Scientist: What chemical problem does this site pose? The target is an NAD(P)-dependent oxidoreductase, and the binder is a small protein of 89 residues.

Colleague: A mixed one. The target offers an exposed strand edge, which wants backbone hydrogen bonds. Oily side chains flank it and want to be covered, while lysines dotted around them call for negative or polar partners. A binder has to serve all three at once. The structures and binding outcomes we discuss are all computed by a structure prediction model; none is measured.

Scientist: Here are the two chains we begin with.
Target sequence: MIREMEPKFTEKGAYILDAPVSGGKTGAESGNLAVMVGGDKAIFDQIKPILDSFGDKVFYAGGIGNGSVCKLVHNMIGHSVRQAIAEGLTLGVKAGVDAESLWECMRRGSLGRMRILHEGLVRTMFKGTYEPASFALDLAYKDISLACELAEEYNVPMPMTVLARQITLQAVNRGWGSKDSSIPVVLQEEQAGVEVRAPQIDPAQSGKFITTNPNA
Starting binder: GKKFQVIIFLDGAVKEGDEDTFDKFFDVIAKYRKKAKEKDPDVEVIFVFIVTGEGKSRVIINDEEDEDMKELKKELLKIVKEYEKKKRQ

Predicted starting complex, target first:
Amino acid sequence: MIREMEPKFTEKGAYILDAPVSGGKTGAESGNLAVMVGGDKAIFDQIKPILDSFGDKVFYAGGIGNGSVCKLVHNMIGHSVRQAIAEGLTLGVKAGVDAESLWECMRRGSLGRMRILHEGLVRTMFKGTYEPASFALDLAYKDISLACELAEEYNVPMPMTVLARQITLQAVNRGWGSKDSSIPVVLQEEQAGVEVRAPQIDPAQSGKFITTNPNA
Amino acid sequence: GKKFQVIIFLDGAVKEGDEDTFDKFFDVIAKYRKKAKEKDPDVEVIFVFIVTGEGKSRVIINDEEDEDMKELKKELLKIVKEYEKKKRQ
Repeated sequence: MIREMEPKFTEKGAYILDAPVSGGKTGAESGNLAVMVGGDKAIFDQIKPILDSFGDKVFYAGGIGNGSVCKLVHNMIGHSVRQAIAEGLTLGVKAGVDAESLWECMRRGSLGRMRILHEGLVRTMFKGTYEPASFALDLAYKDISLACELAEEYNVPMPMTVLARQITLQAVNRGWGSKDSSIPVVLQEEQAGVEVRAPQIDPAQSGKFITTNPNA
Repeated sequence: GKKFQVIIFLDGAVKEGDEDTFDKFFDVIAKYRKKAKEKDPDVEVIFVFIVTGEGKSRVIINDEEDEDMKELKKELLKIVKEYEKKKRQ
């Protein structure tokens, strides 16, 4: 849509940029907002000081629409990866590993920098609570559906994302649309016959250690 | 010549049906550009629309002391208000 509209702006002597913001309410409260900007580079450079007032991380993503694509792809991957993480967590717990021990092992490995693992599921799955939503399930379903539509436009196969979309739809059909977007992991717990719980983990502390790398 | 930066922040995704609203923006831009060029043929005015999807719509101008720019800002804000009203419906 926005890429198709850009010529109309140029014909009228104007410019249009997409500048989606990532980080939501939580990011705005913590000052951790990302602004991903697509459009004319010279125009971006001219207005960057104004854009910097919106967030602490303003990134030029290239031509018009690229910021929106970057945000969509990032969110799509997160919604898909969460289901794979849920499979692994339920497997490990079913096999007899304490949920906190499993989590500690995983977050020390190559997966440990994902906020989904060290913060998101700590706030939700590990406590068995999905309200209030940090990001609503209905919005996650919209994101993953848009990603599938974009993939069809560009002939990009999306087998993992198509499966994640169907799982997300099952959760929507349970009437969970206003609950947190992580709630489809409950369907995995049901199918596996276990609950993954570690309510003692403090989400305010769980991310601090692994986010520091002064020599990287 | 003098340079003006007029930045119109829009808080929604651009949707089907928004063409009428953008036509109103373009009419205001054309009207102002003609007036400004008659006053100073070397003036440069850039109009930048920024679609954020989150936050509040607004208009920012780098030199708000110019009387024509004040009037332009008022006209643009009227259209922005219509845009936001439609988005809520």

Colleague: In the starting model, the binder's Phe47, Phe49 and Val51 pair through their backbones with the target's strand from Tyr15 to Ala19. The binder's first helix covers the target's Met5, Phe9 and Lys12, and its Glu54 forms a salt bridge with the target's Lys71.

Scientist: The first design puts arginine in place of Gln5, on the binder's first strand. What happens?

Colleague: A large predicted loss, so the start remains the running best. Gln5 only grazes the target's Gln46, yet with Arg5 the model no longer places the binder with confidence. So slight a contact doesn't explain so big a drop.

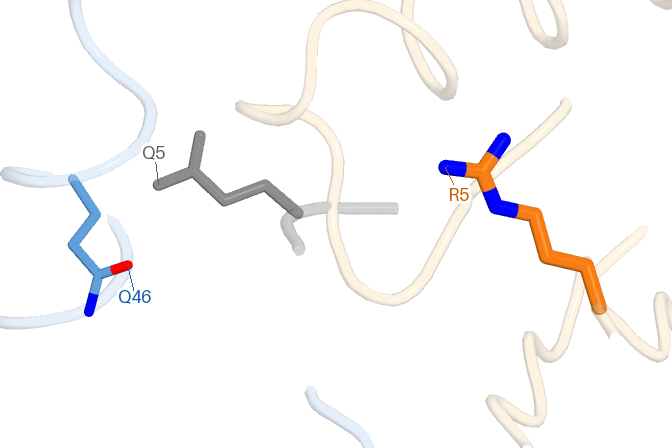
Arginine in place of the binder's Gln5 near the target's Gln46, laid onto the earlier pose; old side chain gray, new one orange, target blue. Each close-up shows one of several predicted models, with close polar atoms joined by dashes; the text goes by what most predictions agree on, which may be fewer bonds.

Scientist: Next, four mutations to the start: tyrosine in place of Gln5, leucine in place of Pro41 in a loop, isoleucine in place of Val48 on the second strand, and aspartate in place of Glu54.

Colleague: Predicted affinity decreases sharply, and the start is kept. Val48 packs on the target's Ile43 and Ile47, Glu54 holds Lys71, and Pro41 has no steady contact. With no reliable pose for the variant, we can't say which mutation does the harm.

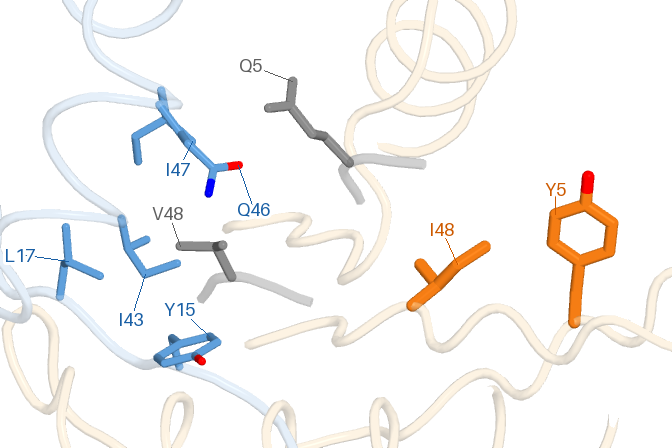
Tyrosine in place of Gln5 and isoleucine in place of Val48, laid onto the earlier pose, with the target's Tyr15, Leu17, Ile43, Gln46 and Ile47.

Scientist: Now asparagine in place of Gln5, arginine in place of Glu16 in a loop, tyrosine in place of Phe49 and alanine in place of Val51.

Colleague: This set is expected to reduce affinity, so the start stays in front. Arg16 gains packing on the target's Met1 and a salt bridge with its Glu4. On the central strand, though, Tyr49 loses Ala14, and Ala51 keeps its backbone pairing but no longer packs on Ile2 and Ile16. Alanine is probably too small to cover them, though the four mutations can't be separated.

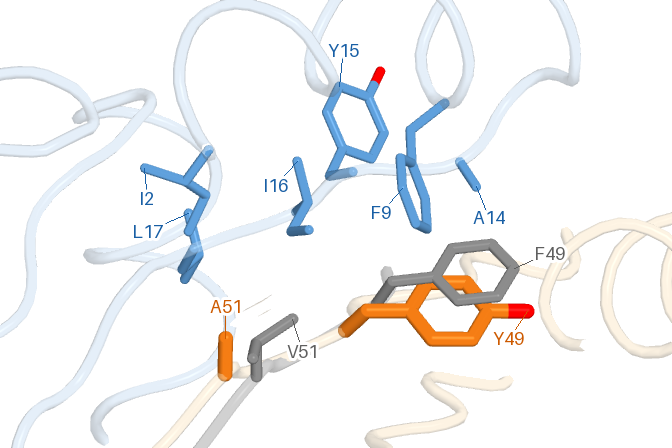
Tyrosine in place of Phe49 and alanine in place of Val51, with the target's Ile2, Phe9, Ala14, Tyr15, Ile16 and Leu17.

Scientist: What about tyrosine in place of Phe22 and glutamate in place of Ile29, both on the first helix, with leucine in place of Phe49 and serine in place of Thr52?

Colleague: Another large predicted loss; the start is still the one to beat. Phe22 packs on the target's Met5 and Phe9, and Phe49 on Phe9, Ala14 and Ile16, while Ile29 and Thr52 touch only lightly. The variant has no trustworthy pose, so the blame can't be divided.

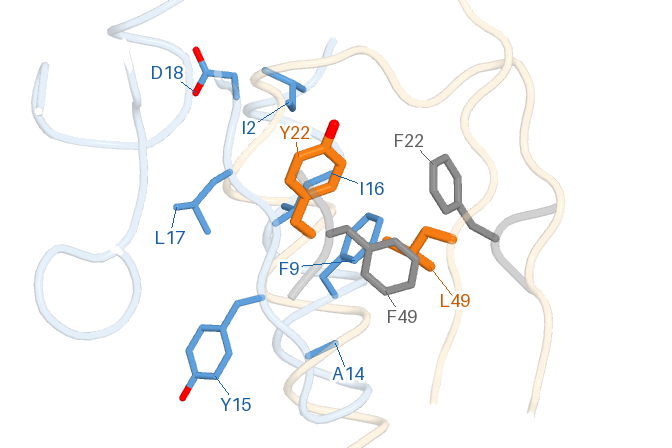
Leucine in place of Phe49 and tyrosine in place of Phe22, laid onto the earlier pose, with the target's Ile2, Phe9, Ala14, Tyr15, Ile16, Leu17 and Asp18.

Scientist: A single mutation to the start, then: proline in place of Glu16.

Colleague: Predicted affinity hardly moves, and the start is retained. Glu16 brushes the target's Met1 and Pro16 has no steady contact, so there was probably little to lose.

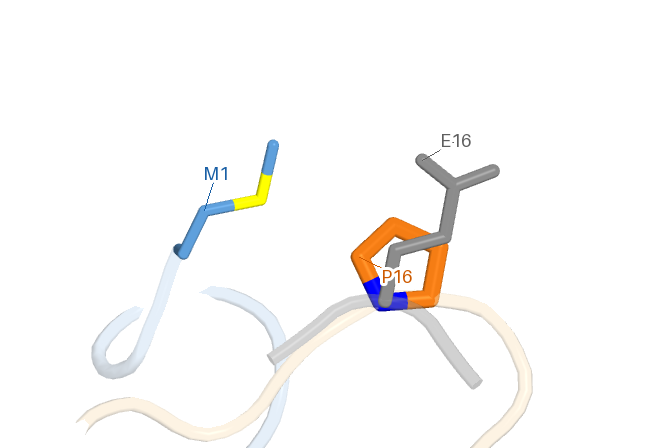
Proline in place of the binder's Glu16, with the target's Met1.

Scientist: Glutamine in place of Glu16, leucine in place of both Phe26 and Phe47, and glutamine in place of Arg58 on the third strand?

Colleague: A predicted loss, which leaves the start as the running best. Leu47 keeps its packing on the target's Ala14 and its backbone pairing with Tyr15. Leu26 still reaches Lys12 but gives up Phe9, and Gln58 merely grazes Phe54, where Arg58 packs. Those two thinner contacts may contribute, but the bundle hides their shares.

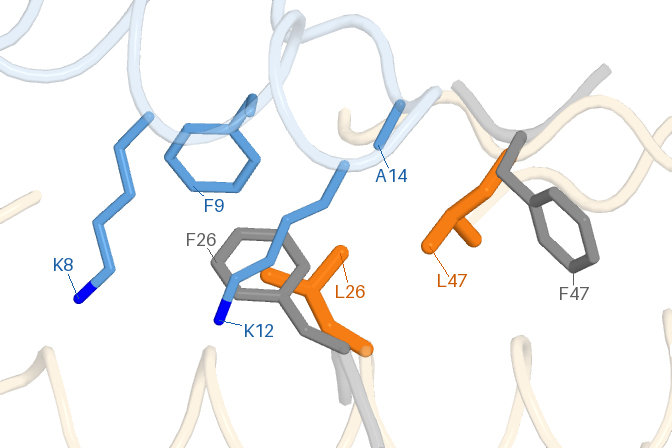
Leucine in place of Phe47 and of Phe26, with the target's Lys8, Phe9, Lys12 and Ala14.

Scientist: Suppose the charge flips at the loop: arginine in place of Glu54.

Colleague: No real change is predicted, and the start is kept. Glu54's salt bridge with the target's Lys71 goes, but Arg54 finds an opposite charge in Asp56 and packs on Val21. One ion pair seems to stand in for the other.

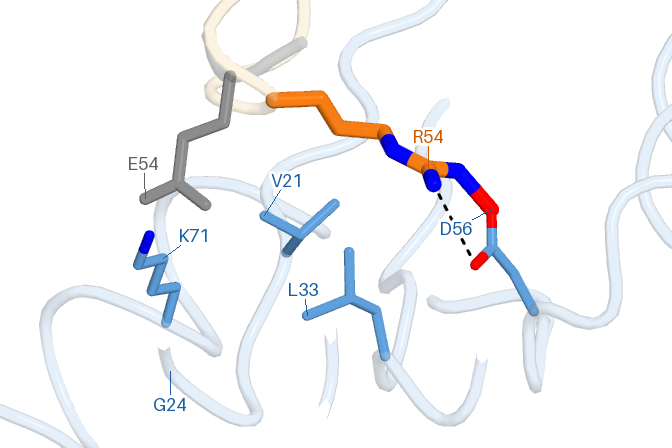
Arginine in place of the binder's Glu54, with the target's Val21, Gly24, Leu33, Asp56 and Lys71.

Scientist: Tyrosine in place of Gln5 again, now with leucine in place of Phe25, aspartate in place of Glu54 and lysine in place of Glu71 on the second helix.

Colleague: Predicted affinity falls a long way, and the start holds its place. Phe25 and the binder's Glu71 have no steady contact with the target, and the variant has no dependable pose. Tyr5 and Asp54 have both appeared in an earlier failing set, but always together, so neither can be singled out.

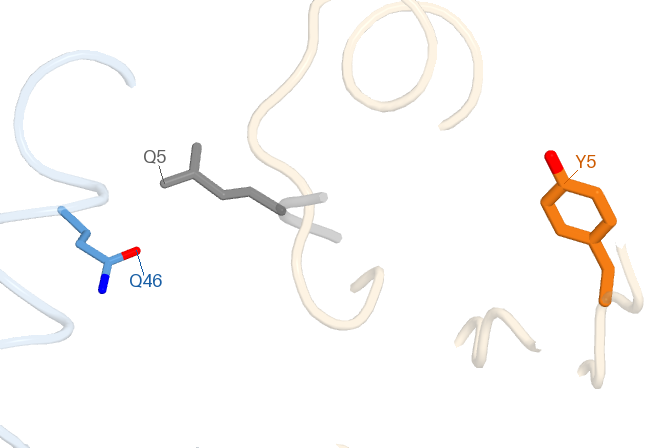
Tyrosine in place of the binder's Gln5, laid onto the earlier pose, with the target's Gln46.

Scientist: Alanine in place of Glu16, glutamine in place of Arg33 on the first helix, leucine in place of Phe49 and threonine in place of Ile50?

Colleague: This is expected to reduce affinity, so the start carries on. Gln33 keeps the hydrogen bond to the target's Gly13 backbone but not the packing there. Leu49 keeps Phe9 and Ile16 but drops Ala14, and Thr50 gains packing on Ala19. The smaller, non-aromatic Leu49 may fill the site less well, though it isn't tested alone.

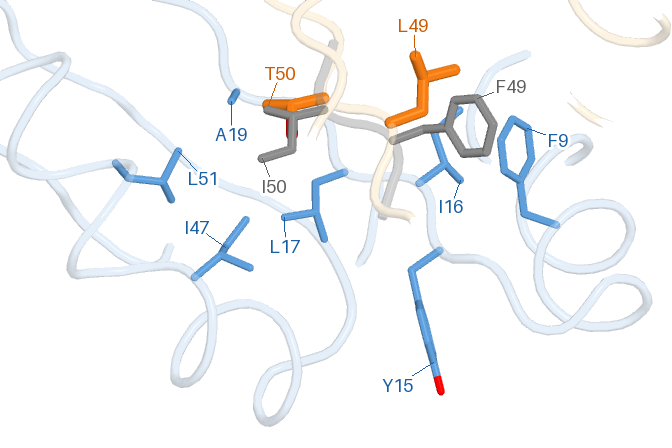
Leucine in place of Phe49 and threonine in place of Ile50, with the target's Phe9, Tyr15, Ile16, Leu17, Ala19, Ile47 and Leu51.

Scientist: Then valine in place of Ile7, asparagine in place of Lys15, valine in place of Ile46 and lysine in place of Glu54.

Colleague: About level with the start, which therefore stays. Val7 only skims the target's Ile47 and Ile50, where Ile7 packs, and Lys54 trades the salt bridge with Lys71 for packing on Val21. Val46 gains packing on Tyr15, which may offset some of that.

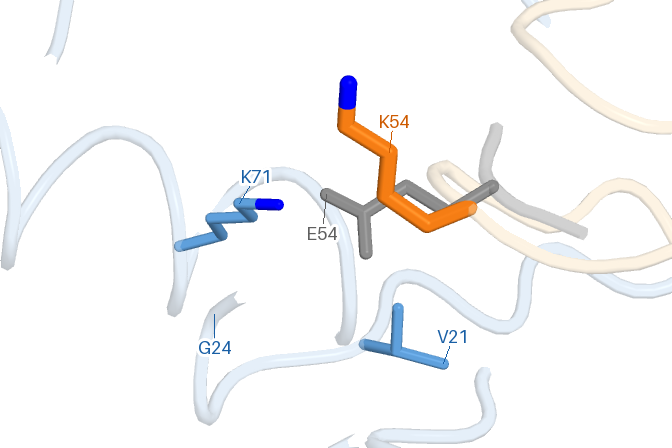
Lysine in place of the binder's Glu54, with the target's Val21, Gly24 and Lys71.

Scientist: And valine in place of Ile46 by itself?

Colleague: Predicted affinity is essentially unchanged, and the start is still the running best. Val46 packs on the target's Tyr15, whereas Ile46 just touches Gln46. That extra oily contact appears to count for little.

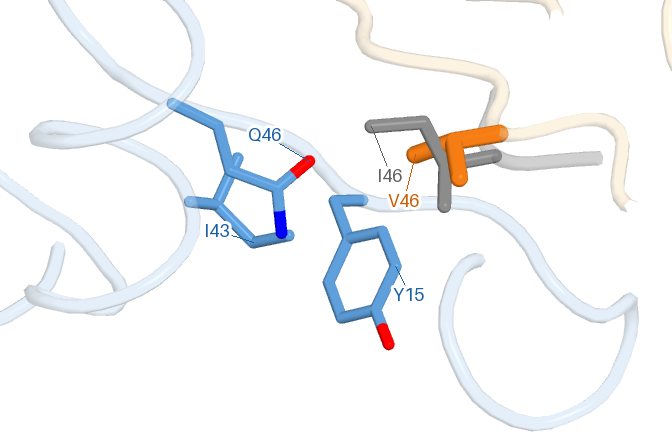
Valine in place of the binder's Ile46, with the target's Tyr15, Ile43 and Gln46.

Scientist: Glutamine in place of Phe9, on the first strand, looks odd beside the target's Leu51 and Phe54.

Colleague: It is expected to enhance affinity, and it becomes the running best. Gln9 keeps Phe54 but loses Leu51. Elsewhere, Val14 now packs on the target's Phe9, and Val48 on Tyr15 and Leu17. Those gains may help, but the contacts don't show why a polar residue should do better here.

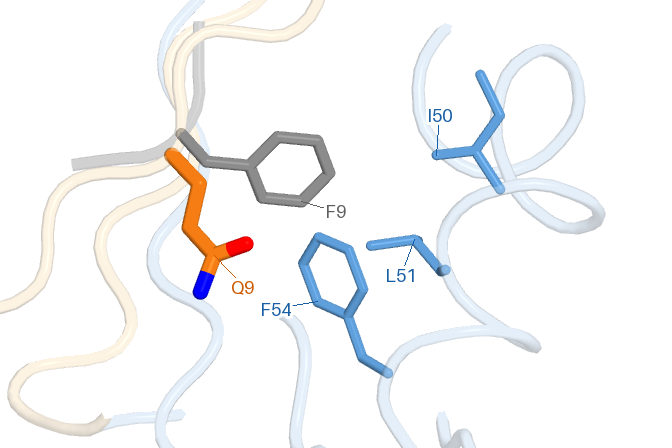
Glutamine in place of the binder's Phe9, with the target's Ile50, Leu51 and Phe54.

Scientist: Building on Gln9, what does aspartate in place of Gly53 do in the loop?

Colleague: Close to nothing in predicted affinity, so the Gln9 design is kept. Gly53 has no steady contact. Asp53 packs on the target's Pro20, hydrogen-bonds to the backbone of Val21 and forms a salt bridge with Lys71, but Glu54 loses its own bridge to that lysine. The charge pairing seems to be moved rather than added.

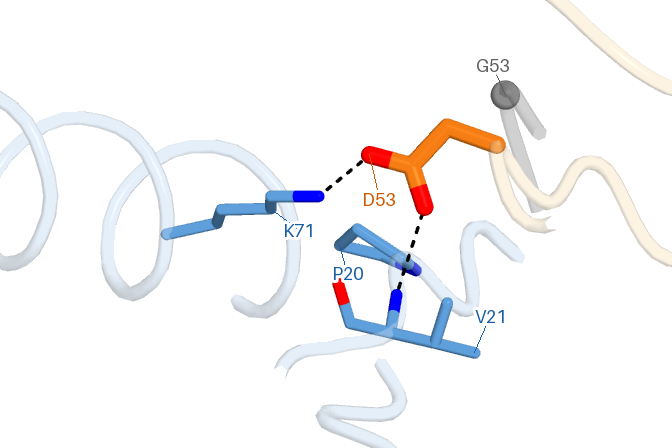
Aspartate in place of the binder's Gly53, with the target's Pro20, Val21 and Lys71.

Scientist: Keep that Asp53 mutation, and add isoleucine in place of Val14, glutamine in place of Ile46 and asparagine in place of Glu54.

Colleague: A predicted gain, and this four-mutation set becomes the running best. Ile14 packs on the target's Met1, Ile2 and Met5. Gln46 packs on Tyr15 and hydrogen-bonds to the target's own Gln46. Asp53 holds Lys71, while Asn54 still packs on Val21. Asp53 alone changes little, so the gain probably needs the other mutations, but which of them is unresolved.

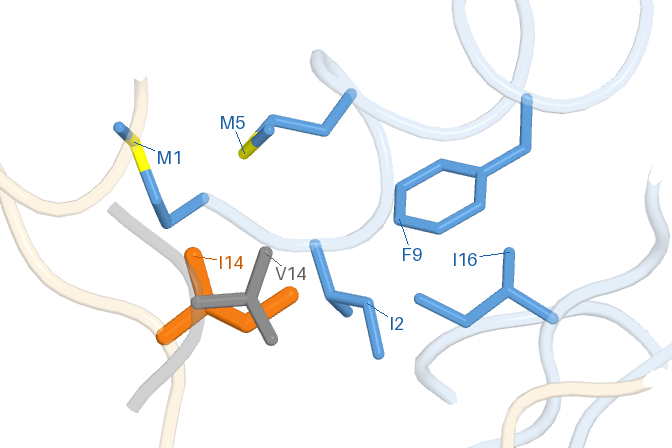
Isoleucine in place of the binder's Val14, with the target's Met1, Ile2, Met5, Phe9 and Ile16.

Scientist: Does that loop position need its charge? Try leucine in place of Asp53.

Colleague: A large predicted loss; the running best keeps Asp53. Leucine can't form the salt bridge with the target's Lys71 or the side-chain hydrogen bond to Val21, and an oily group probably suits a lysine poorly. That alone hardly accounts for losing a confident pose altogether.

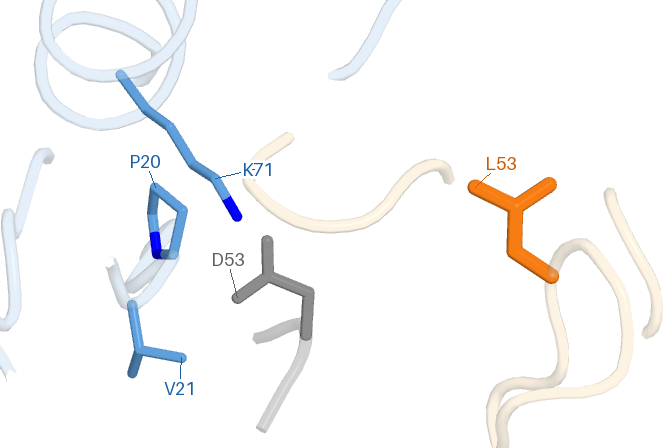
Leucine in place of the binder's Asp53, laid onto the earlier pose, with the target's Pro20, Val21 and Lys71.

Scientist: Next door, valine in place of Thr52?

Colleague: Predicted affinity decreases, and Thr52 stays. Its side chain hydrogen-bonds to the target's Ala19 backbone and packs on Phe54. Val52 packs on Ala19 and Val21 instead, but being nonpolar it can't replace the hydrogen bond, which is a likely reason for the drop.

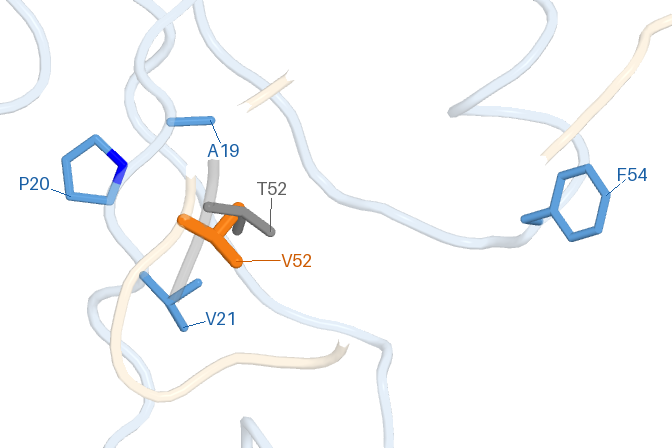
Valine in place of the binder's Thr52, with the target's Ala19, Pro20, Val21 and Phe54.

Scientist: Asparagine in place of Gln9, arginine in place of both Ile29 and Thr52, and serine in place of Arg58?

Colleague: A large predicted loss, so the running best is untouched. Arg29 gains a hydrogen bond to the target's Lys12 backbone. Against that, Asn9 barely reaches Phe54, Arg52 loses the Ala19 hydrogen bond, and Ser58 loses the one Arg58 makes to Ser53. Shorter side chains at 9 and 58 may simply fall short, but the mutations come as a group.

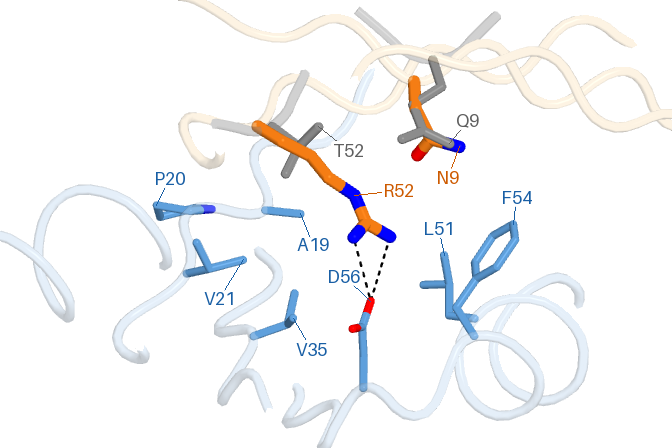
Arginine in place of Thr52 and asparagine in place of Gln9, with the target's Ala19, Pro20, Val21, Val35, Leu51, Phe54 and Asp56.

Scientist: Lys15 sits near the target's Lys142, like charge beside like. Does methionine in place of Lys15 relieve that?

Colleague: It removes the clash of charges, yet it is expected to reduce affinity, and Lys15 is kept. Met15 has no steady contact. Gln9 loses the target's Phe54, and Ile14 loses Met1 and Ile2. Those losses fit the drop, but the contacts don't show why this mutation causes them.

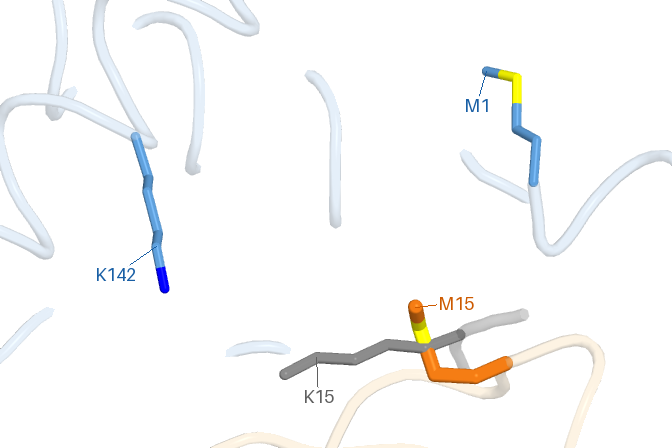
Methionine in place of the binder's Lys15, with the target's Met1 and Lys142.

Scientist: So which design finishes on top?

Colleague: The one with Gln9, Ile14, Gln46, Asp53 and Asn54. Its predicted affinity is far better than the start's, and its modelled interface is confident.
Final binder: GKKFQVIIQLDGAIKEGDEDTFDKFFDVIAKYRKKAKEKDPDVEVQFVFIVTDNGKSRVIINDEEDEDMKELKKELLKIVKEYEKKKRQ

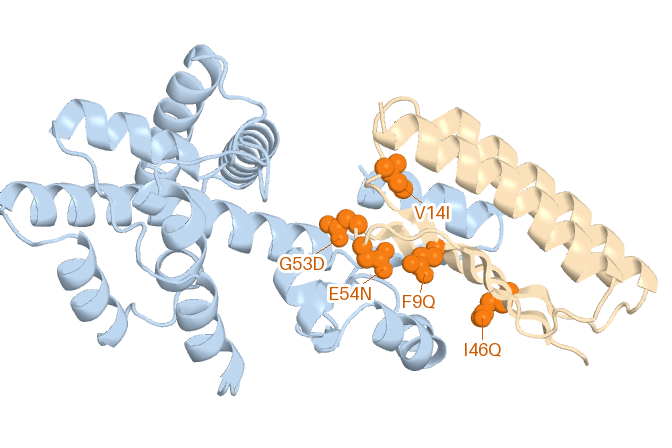
The whole final complex, target pale blue and binder pale orange, with the side chains that differ from the start as orange spheres.

Scientist: What does this target want from a binder, then?

Colleague: The predictions favor a central strand, 47 to 51, that pairs with the target's strand edge and carries oily side chains. Phe49 and Val51 look worth keeping: every set that changes them scores worse, though neither is tested alone. On the helix, Phe22 and Phe26 cover Met5 and Phe9, with similar doubt.

Scientist: And the polar positions?

Colleague: Position 52 favors threonine, which is small and able to hydrogen-bond; valine alone is worse. Position 53 favors aspartate facing Lys71 once its companions are in place, and leucine there is the clearest thing to avoid. Position 54 is forgiving, since arginine alone changes little. Position 9 favors glutamine over phenylalanine, for reasons the contacts leave open. Ile14 and Gln46 come from a winning set, so their separate worth is unknown.

Scientist: Anything else to avoid?

Colleague: Arginine at position 5, and methionine at position 15, even though the lysine there looks badly placed. Both warn that a weak or awkward contact isn't always safe to change.